The starting design was an antibody Fv, with a heavy chain (HC) and a light chain (LC), set against an Oceanithermus protein containing an antitoxin Xre/MbcA/ParS-like toxin-binding domain.

Target, possibly a single domain: MLTPVKELRSKRGRYDTRRIADYLGIPLKQVAEATRVSRQLLYQHPDAPKAQARAAAIERIIADLQTLYGSPEAVRAWMKTPAPVFGDQTAWEMIRLEPQGLEAVEAYVENLKEGNP

Starting design: VH: EVQLQESGPSLVKPSQTLSLTCSVTGDSSTSHYKSWIRKFPGNKLEYMGYISYSGLTFYHPSLKSRISITRDTSKNQYYLQLNSVTTEDTATYYCASHRKNVWGAGTTVTVSS VL: DIVLTQSPATLSVTPGDSVSLSCRASQSYIFVVHWYQQKSHESPRLLIKYNKERTSGIPSRFSGSGSGTDFTLSINSVETEDFGMYFCQQKGMDPRTFGGGTKLEIK

Predicted structure:
């Protein structure tokens, strides 16, 4: 379990996008893409209000996956492994690059929690 | 309550095409994912593939040249086609919903001359 | 493909015995397995998902554990309705794969 509230939050209680980058082992540029803000904004303000809605959704996905798979290593692997359900993109590519990709990944993770075969 | 039922021939000759239908009832259609899984004599299970809500498919690599999974969403039916069958394809075939891990009852197909 | 090796192939036990069924993965990055029960003339039933989470309606005598490549399904005090086949499954890599099964039978 990635302690999704406290460890990912700034002093002001908002999600800190640098902590998401650190957890996933990815460049801040990619978190900026995923949260739809510039990298420079996140460098200066990692908890920028403009990033919060998508950062929260990403954190929920991470928390759910860690509950299901039990380790940060497993979550990173899952996020970065191409899947046919995502047209051979990774879940992280879906979140970053596709207009409805975040919602598609959220829906798929809910399906995983229900125990698909 | 979601229910799945497989239908099709119980006997198919070698080199022919096996065609099965999965009919789904009770599904509110929040997910259109369906999988095909088969159980061989000797109790071995093989995941054959699936079709997603958007129509994307995954096929087991050993079957990729011979398998097709398709659907008709207006009839809520899902189809398995397996070409050029041999006696090694004798199995019980299941369709399964990704939602709630619900399986059909299965249909046994024997491939013999 | 990820190979899941289940052992033993057959367990012969008396009702009331406690047993453990093993599932070993050929590679460690799958992280979890799921366990199915299949009784004669029935479709498979999901018992345990994600190593240890019982599905709704599964009795507490069933439990799962494991990590890395070694996973275990435990049945505390086997009941007569528990006899049948048990399969582990991985979904961490495509193609998804099942273990070869363990048959639980009356001694």
């Amino acid at each position: 379990m990635l302690t999704p509230v406290k460890e990912l939050r700034s002093k002001r209680g908002r999600y800190d996008t640098r902590r998401i980058a650190d957890y996933l082992g990815i460049p801040l540029k990619q978190v900026a893409e995923a949260t739809r803000v510039s990298r420079q904004l996140l460098y200066q303000h990692p908890d920028a209000p403009k990033a919060q809605a998508r950062a929260a959704a990403i954190e929920r996905i991470i928390a759910d996956l860690q509950t299901l798979y039990g380790s940060p290593e497993a979550v990173r692997a899952w996020m970065k492994t191409p899947a046919p359900v995502f047209g051979d993109q990774t879940a992280w590519e879906m979140i970053r690059l596709e207009p409805q990709g975040l919602e598609a990944v959220e829906a798929y993770v809910e399906n995983l929690k229900e125990g698909n075969p | 309550e979601v229910q799945l039922q497989e239908s099709g021939p119980s006997l198919v000759k070698p080199s022919q095409t096996l065609s099965l239908t999965c009919s789904v009832t009770g599904d509110s259609s929040t997910s259109h994912y369906k999988s095909w899984i088969r159980k061989f004599p000797g109790n071995k299970l093989e995941y054959m593939g699936y079709i997603s809500y958007s129509g994307l498919t995954f096929y087991h690599p050993s079957l990729k040249s011979r398998i097709s999974i398709t659907r008709d969403t207006s009839k809520n039916q899902y189809y398995l086609q397996l070409n050029s069958v041999t006696t090694e394809d004798t199995a019980t075939y299941y369709c399964a919903s990704h939602r709630k891990n619900v399986w059909g009852a299965g249909t046994t197909v024997t491939v013999s001359s | 493909d990820i190979v899941l090796t289940q052992s033993p192939a057959t367990l012969s036990v008396t009702p009331g015995d406690s047993v453990s069924l093993s599932c070993r993965a050929s590679q460690s990055y799958i992280f979890v397995v799921h366990w199915y029960q299949q009784k004669s003339h029935e479709s498979p039933r999901l018992l345990i998902k994600y190593n240890k989470e019982r599905t709704s309606g599964i009795p507490s005598r069933f439990s799962g554990s494991g990590s890395g490549t070694d996973f275990t399904l435990s049945i505390n005090s086997v009941e007569t309705e528990d006899f049948g086949m048990y399969f582990c499954q991985q979904k961490g890599m495509d193609p998804r794969t099942f273990g070869g099964g363990t048959k639980l039978e009356i001694k």

The poses and effects described here came from structure prediction, not measurement, and real binding may differ. Numbering is sequential along each chain, and residues without an HC or LC label are the target's.

The target's tail, K113 to P117, lay between the chains, held by HC H98 and N101 and by LC K49, Q89, K91 and R96. HC Y33, Y50 and F58 and LC D94 met the loop bearing P84 and V85, while LC F31, V32 and Y50 covered a helical patch of L68, Y69, A74 and A77.

The first candidate combined N to W at HC position 101 with K to D at LC position 49. Predicted engagement fell sharply relative to the starting design. HC N101 in CDR-H3 and framework residue LC K49 had hydrogen-bonded to the backbone of G115 and K113, respectively. No reliable pose remained, perhaps because a bulky ring or a reversed charge disturbed this grip on the tail.

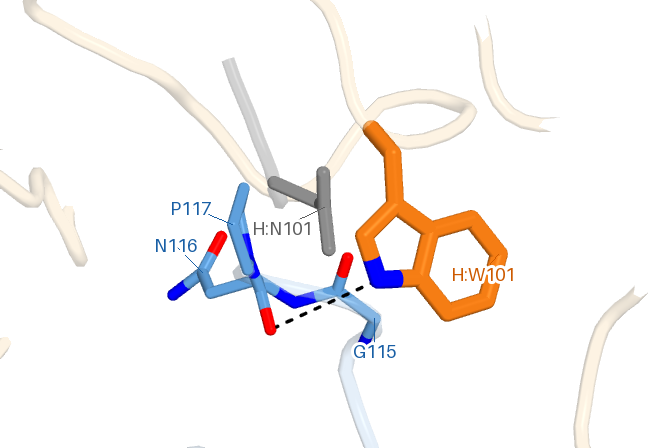
N to W at HC position 101 near G115, N116 and P117, with the old side chain gray, the new one orange and target residues blue. Dashes in these pictures mark polar contacts in a single prediction; the text follows the consensus of the predictions, so the two can differ.

Following S to L at HC position 31 and Y to W at LC position 50, the binder was predicted to bind far more weakly, with an uncertain pose. HC S31 had only grazed N111, but LC Y50 in CDR-L2 had rested against L68 and Y69 and hydrogen-bonded to the L112 backbone. Tryptophan could not reproduce that hydroxyl's geometry.

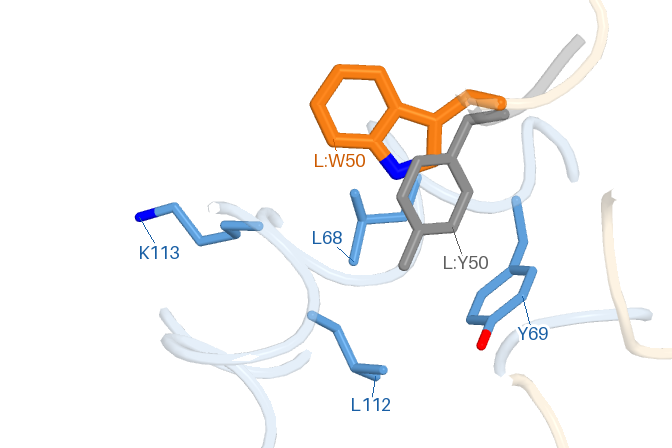
Y to W at LC position 50 beside target L68, Y69, L112 and K113.

With Y to I at HC position 50 and D to S at LC position 94, the target was expected to be bound much worse. HC Y50 in CDR-H2 had hydrogen-bonded to the V85 backbone, and LC D94 in CDR-L3 had leaned on P84. Shortening both may have loosened the hold on that loop, though the new placement was unclear.

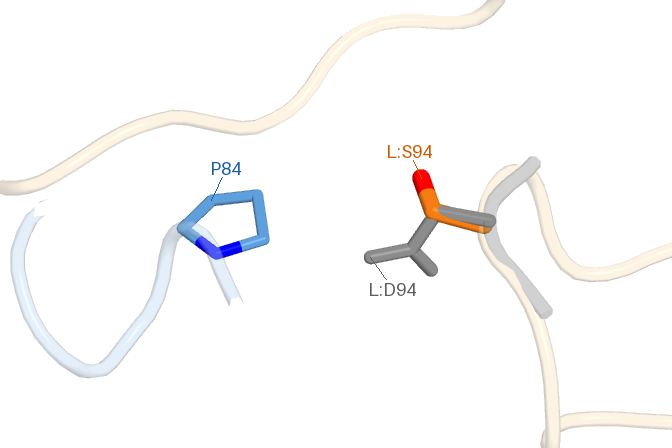
D to S at LC position 94 near target P84, overlaid on the earlier pose.

Pairing N to R at HC position 101 with Y to W at LC position 50 greatly reduced modelled engagement and left the pose unresolved. Arginine was much longer than the asparagine that had sat against G115. As before, LC W50 came with a second mutation, so its own share was unknown.

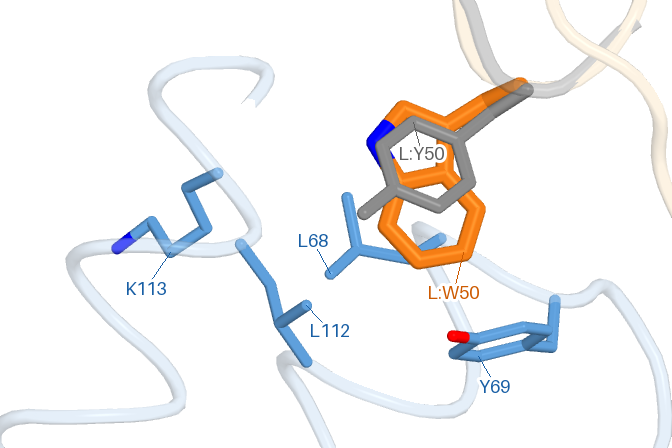
Y to W at LC position 50 with target L68, Y69, L112 and K113, overlaid on the earlier pose.

After L to I at HC position 56 and S to N at HC position 97, computed binding was far weaker and no dependable pose emerged. HC L56 had brushed P84, V85 and G87, and HC S97 had brushed P117. Such light contacts did not explain the drop.

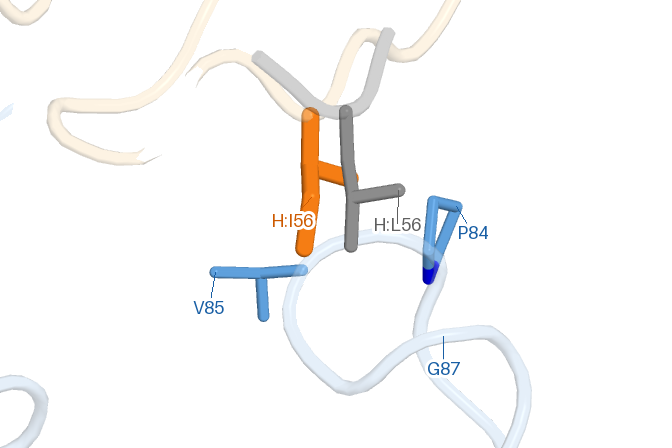
L to I at HC position 56 near target P84, V85 and G87, overlaid on the earlier pose.

A candidate carrying Q to Y at LC position 89 and R to M at LC position 96 was predicted to bind much worse. Both original CDR-L3 residues had touched P117, and LC R96 had hydrogen-bonded to its backbone and to Y108. The pose became uncertain, possibly because the new pair crowded the end of the tail.

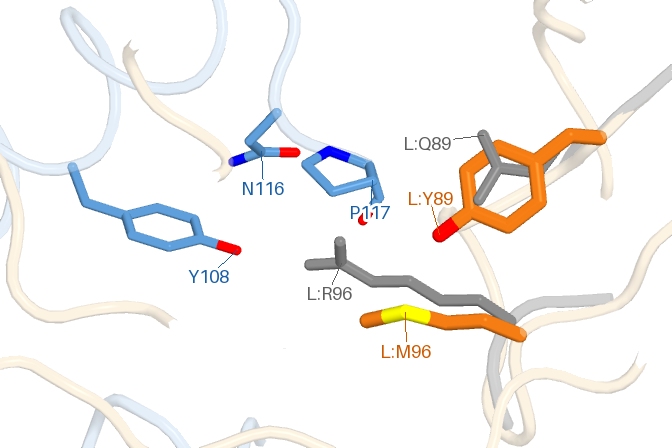
Q to Y at LC position 89 and R to M at LC position 96 near target Y108, N116 and P117, overlaid on the earlier pose.

The predicted effect of R to Y at HC position 99 and R to G at LC position 96 was about neutral. Neither new residue kept a steady target contact, and LC K91 lost its side-chain bond to N116 and its packing against P117. New hydrogen bonds to the tail's backbone, from HC Y47, LC H34 and LC K91, may have compensated. The starting design remained the best design so far.

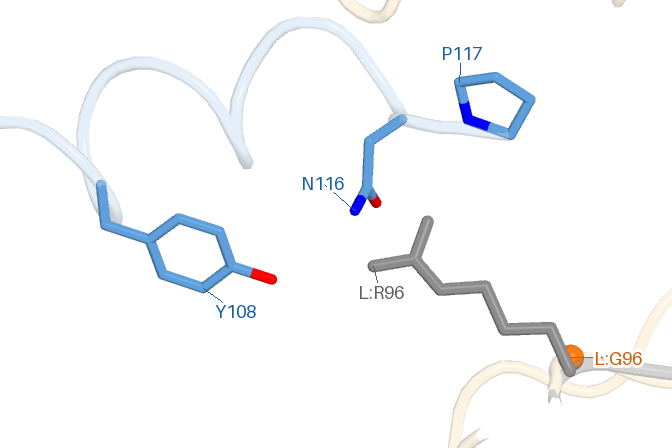
R to G at LC position 96 beside target Y108, N116 and P117.

Following L to F at HC position 56 and K to R at HC position 100, binding was expected to be far weaker, and the binder could not be placed reliably. HC L56 had skimmed the V85 loop and HC K100 had skimmed E114. Both replacements were larger, but the contacts offered no clear cause.

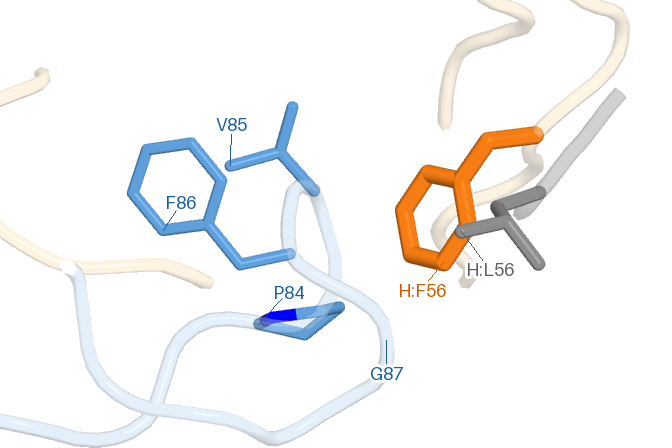
L to F at HC position 56 beside target P84, V85, F86 and G87.

With Y to I at HC position 50 and L to M at HC position 56, the target was predicted to be bound worse, in a doubtful pose. Isoleucine lacked both the ring and the hydroxyl that had reached the V85 backbone, and a flexible methionine nearby apparently did not make up for them.

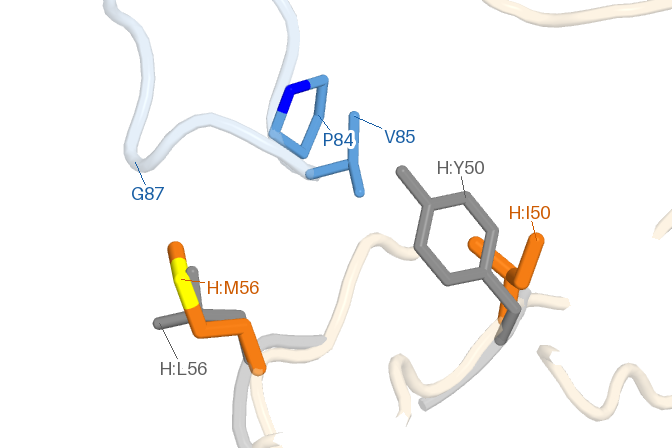
Y to I at HC position 50 and L to M at HC position 56 near target P84, V85 and G87, overlaid on the earlier pose.

Combining H to G at HC position 98 with D to Q at LC position 94 reduced modelled engagement. Glycine removed a CDR-H3 ring that had lain against N116 and P117, while glutamine put a longer, neutral side chain next to P84. Without a trustworthy pose, their effects could not be separated.

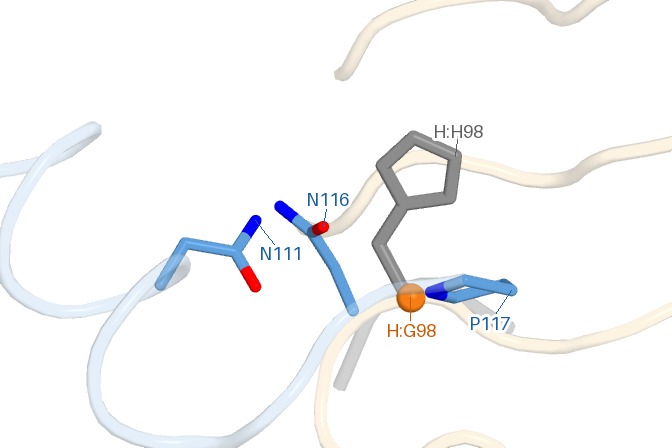
H to G at HC position 98 near target N111, N116 and P117, overlaid on the earlier pose.

After Y to M at HC position 50 and R to Y at HC position 99, predicted binding was weaker and the pose unsettled. HC R99 had only just reached E114, and its replacement had been tolerated in another pairing. That pointed tentatively to the loss of the HC Y50 side chain beside V85.

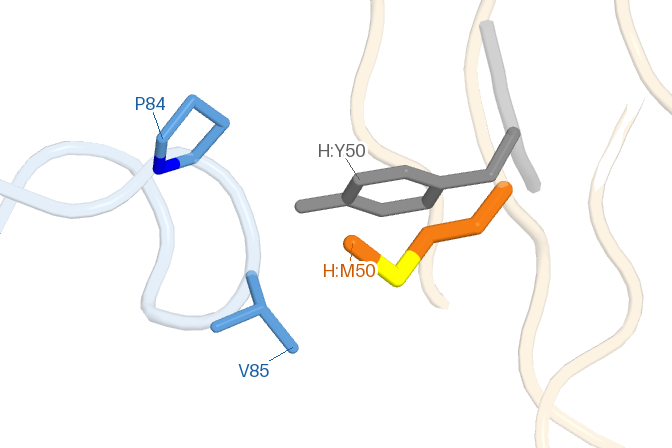
Y to M at HC position 50 beside target P84 and V85.

A candidate with Y to V at HC position 50 and I to V at LC position 30 was expected to bind far worse and had no clear placement. LC I30 in CDR-L1 had made no lasting target contact, so the likelier cause was again an aliphatic residue replacing the aromatic HC Y50.

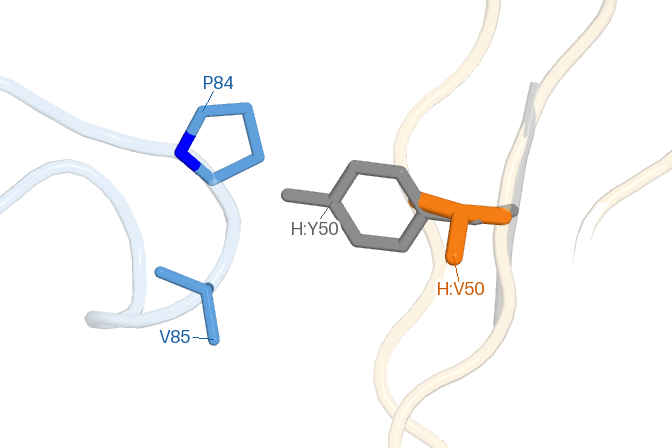
Y to V at HC position 50 near target P84 and V85, overlaid on the earlier pose.

Changing S to D at HC position 97 and D to E at LC position 94 cut computed engagement steeply. The first added a negative charge near P117, and the second lengthened the residue against P84. Either might have fitted poorly, but the pose was too uncertain to tell.

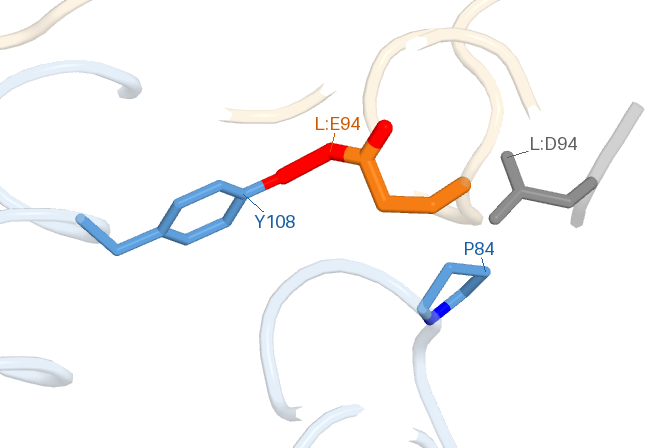
D to E at LC position 94 beside target P84 and Y108.

Following N to D at HC position 101 and F to Y at LC position 31, the binder was predicted to bind much more weakly, with no firm pose. Aspartate lacked an amide to donate a hydrogen bond to G115, and tyrosine brought a hydroxyl toward the nonpolar A74 and A77. Both were plausible costs.

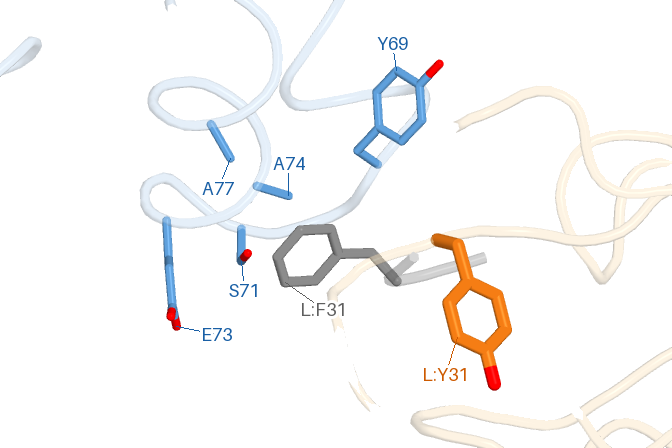
F to Y at LC position 31 beside target Y69, S71, E73, A74 and A77.

With K to R at HC position 100 and N to Y at LC position 51, the target was expected to be bound far worse, and the pose was unreliable. HC K100 had made only glancing contact with E114 and LC N51 nothing steady, which left the result unexplained.

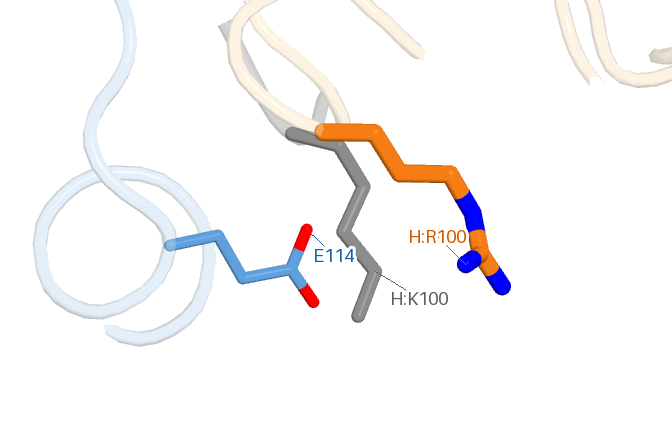
K to R at HC position 100 near target E114, overlaid on the earlier pose.

Pairing H to G at HC position 98 with M to L at LC position 93 improved predicted engagement. Where the histidine had pressed on N116 and P117, HC G98 hydrogen-bonded to N116 through its own backbone, perhaps because the tail could come closer. LC L93 gained a faint contact with T81. HC H32 and Y33 took up N111, although HC Y33 left V85, LC K91 lost a bond to N116 and LC R96 stopped packing against P117.

The same glycine had fared worse alongside LC Q94, so the accompanying mutation evidently mattered. Both mutations were carried forward in the new best design so far.

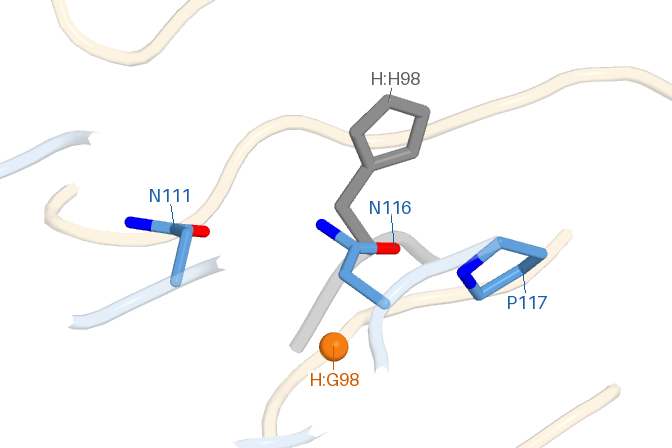
H to G at HC position 98 beside target N111, N116 and P117.

After Y to F at HC position 50 and G to S at HC position 98, modelled binding was far stronger than for the best design so far. The pose shifted. HC Y50 had touched V85 and bonded to its backbone, whereas HC F50 lay against Y108 and N111 on the target's last helix. HC S98 gave up the glycine's hydrogen bond and only grazed G115 and N116. HC Y33 moved from Y108 toward A107 and E110, bonding to the A107 backbone, and HC H32 left N111.

Dropping the hydroxyl may have released the V85 anchor while keeping a flat ring that isoleucine, methionine and valine could not supply, though neither mutation was tested alone. Both were kept.

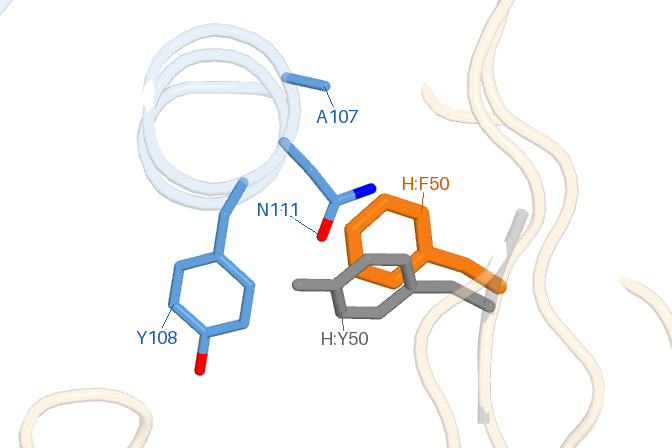
Y to F at HC position 50 beside target A107, Y108 and N111, with the old binder overlaid on the new pose.

With Y to S at HC position 33 and I to L at LC position 30, the target was predicted to be bound better than by the best design so far. In CDR-H1, serine exchanged the tyrosine's contacts with A107, E110 and N111 for a hydrogen bond to N111. HC Y53 took over A107 and E110, plausibly using the vacated space, while HC L56 lost contact with E103. LC L30 kept A74 but released Y69, which LC F31 picked up. This pair was also kept.

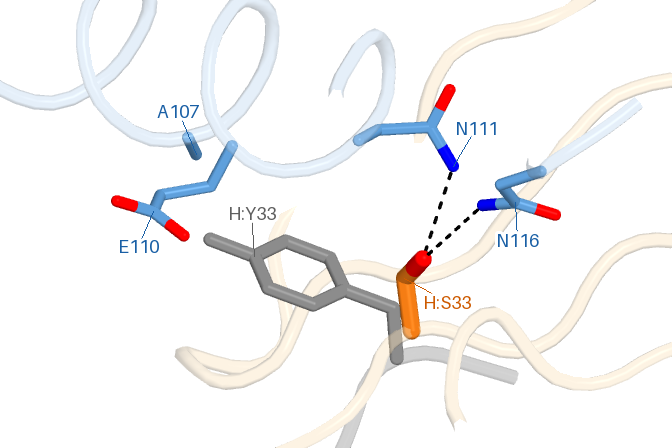
Y to S at HC position 33 beside target A107, E110, N111 and N116.

That candidate was the best overall, with a confidently modelled interface and much stronger predicted binding than the start. It differed by HC S33, F50 and S98 and LC L30 and L93.

Final design: VH: EVQLQESGPSLVKPSQTLSLTCSVTGDSSTSHSKSWIRKFPGNKLEYMGFISYSGLTFYHPSLKSRISITRDTSKNQYYLQLNSVTTEDTATYYCASSRKNVWGAGTTVTVSS VL: DIVLTQSPATLSVTPGDSVSLSCRASQSYLFVVHWYQQKSHESPRLLIKYNKERTSGIPSRFSGSGSGTDFTLSINSVETEDFGMYFCQQKGLDPRTFGGGTKLEIK

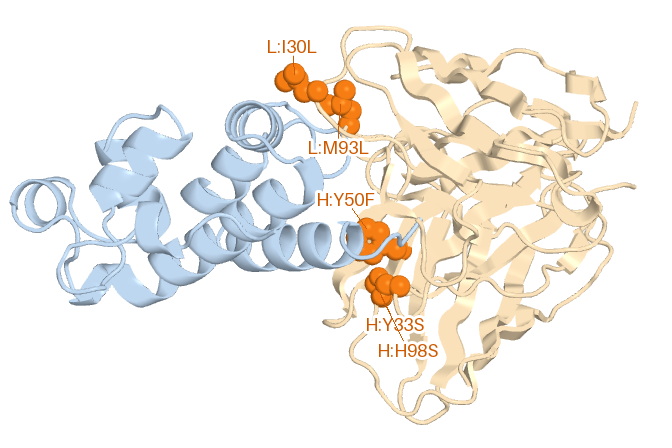
The final complex, with the target pale blue, the binder pale orange and side chains that differ from the start as orange spheres.

The predictions favored aromatic cover for the helix from A104 to N111, supplied by HC F50, Y53 and F58, with a small polar residue at HC position 33 bonding to N111. They favored nonpolar surfaces on the L68, Y69, A74 and W78 patch, from LC L30, F31, V32 and Y50, and a short acidic LC D94 against P84 and V85.

The tail was best served by a pocket between the chains, with a small residue at HC position 98. HC I37, Y47, A96 and W103 enclosed P117, LC Y36, Q89, K91 and R96 offered hydrogen bonds to the tail's backbone, and LC K49 formed a salt bridge with E114.

Since every mutation came in a pair, the warnings are tentative. The predictions disfavored aliphatic residues at HC position 50, tryptophan at LC position 50, arginine at HC position 100, and the replacements tried for HC L56, S97 and N101 and LC D94.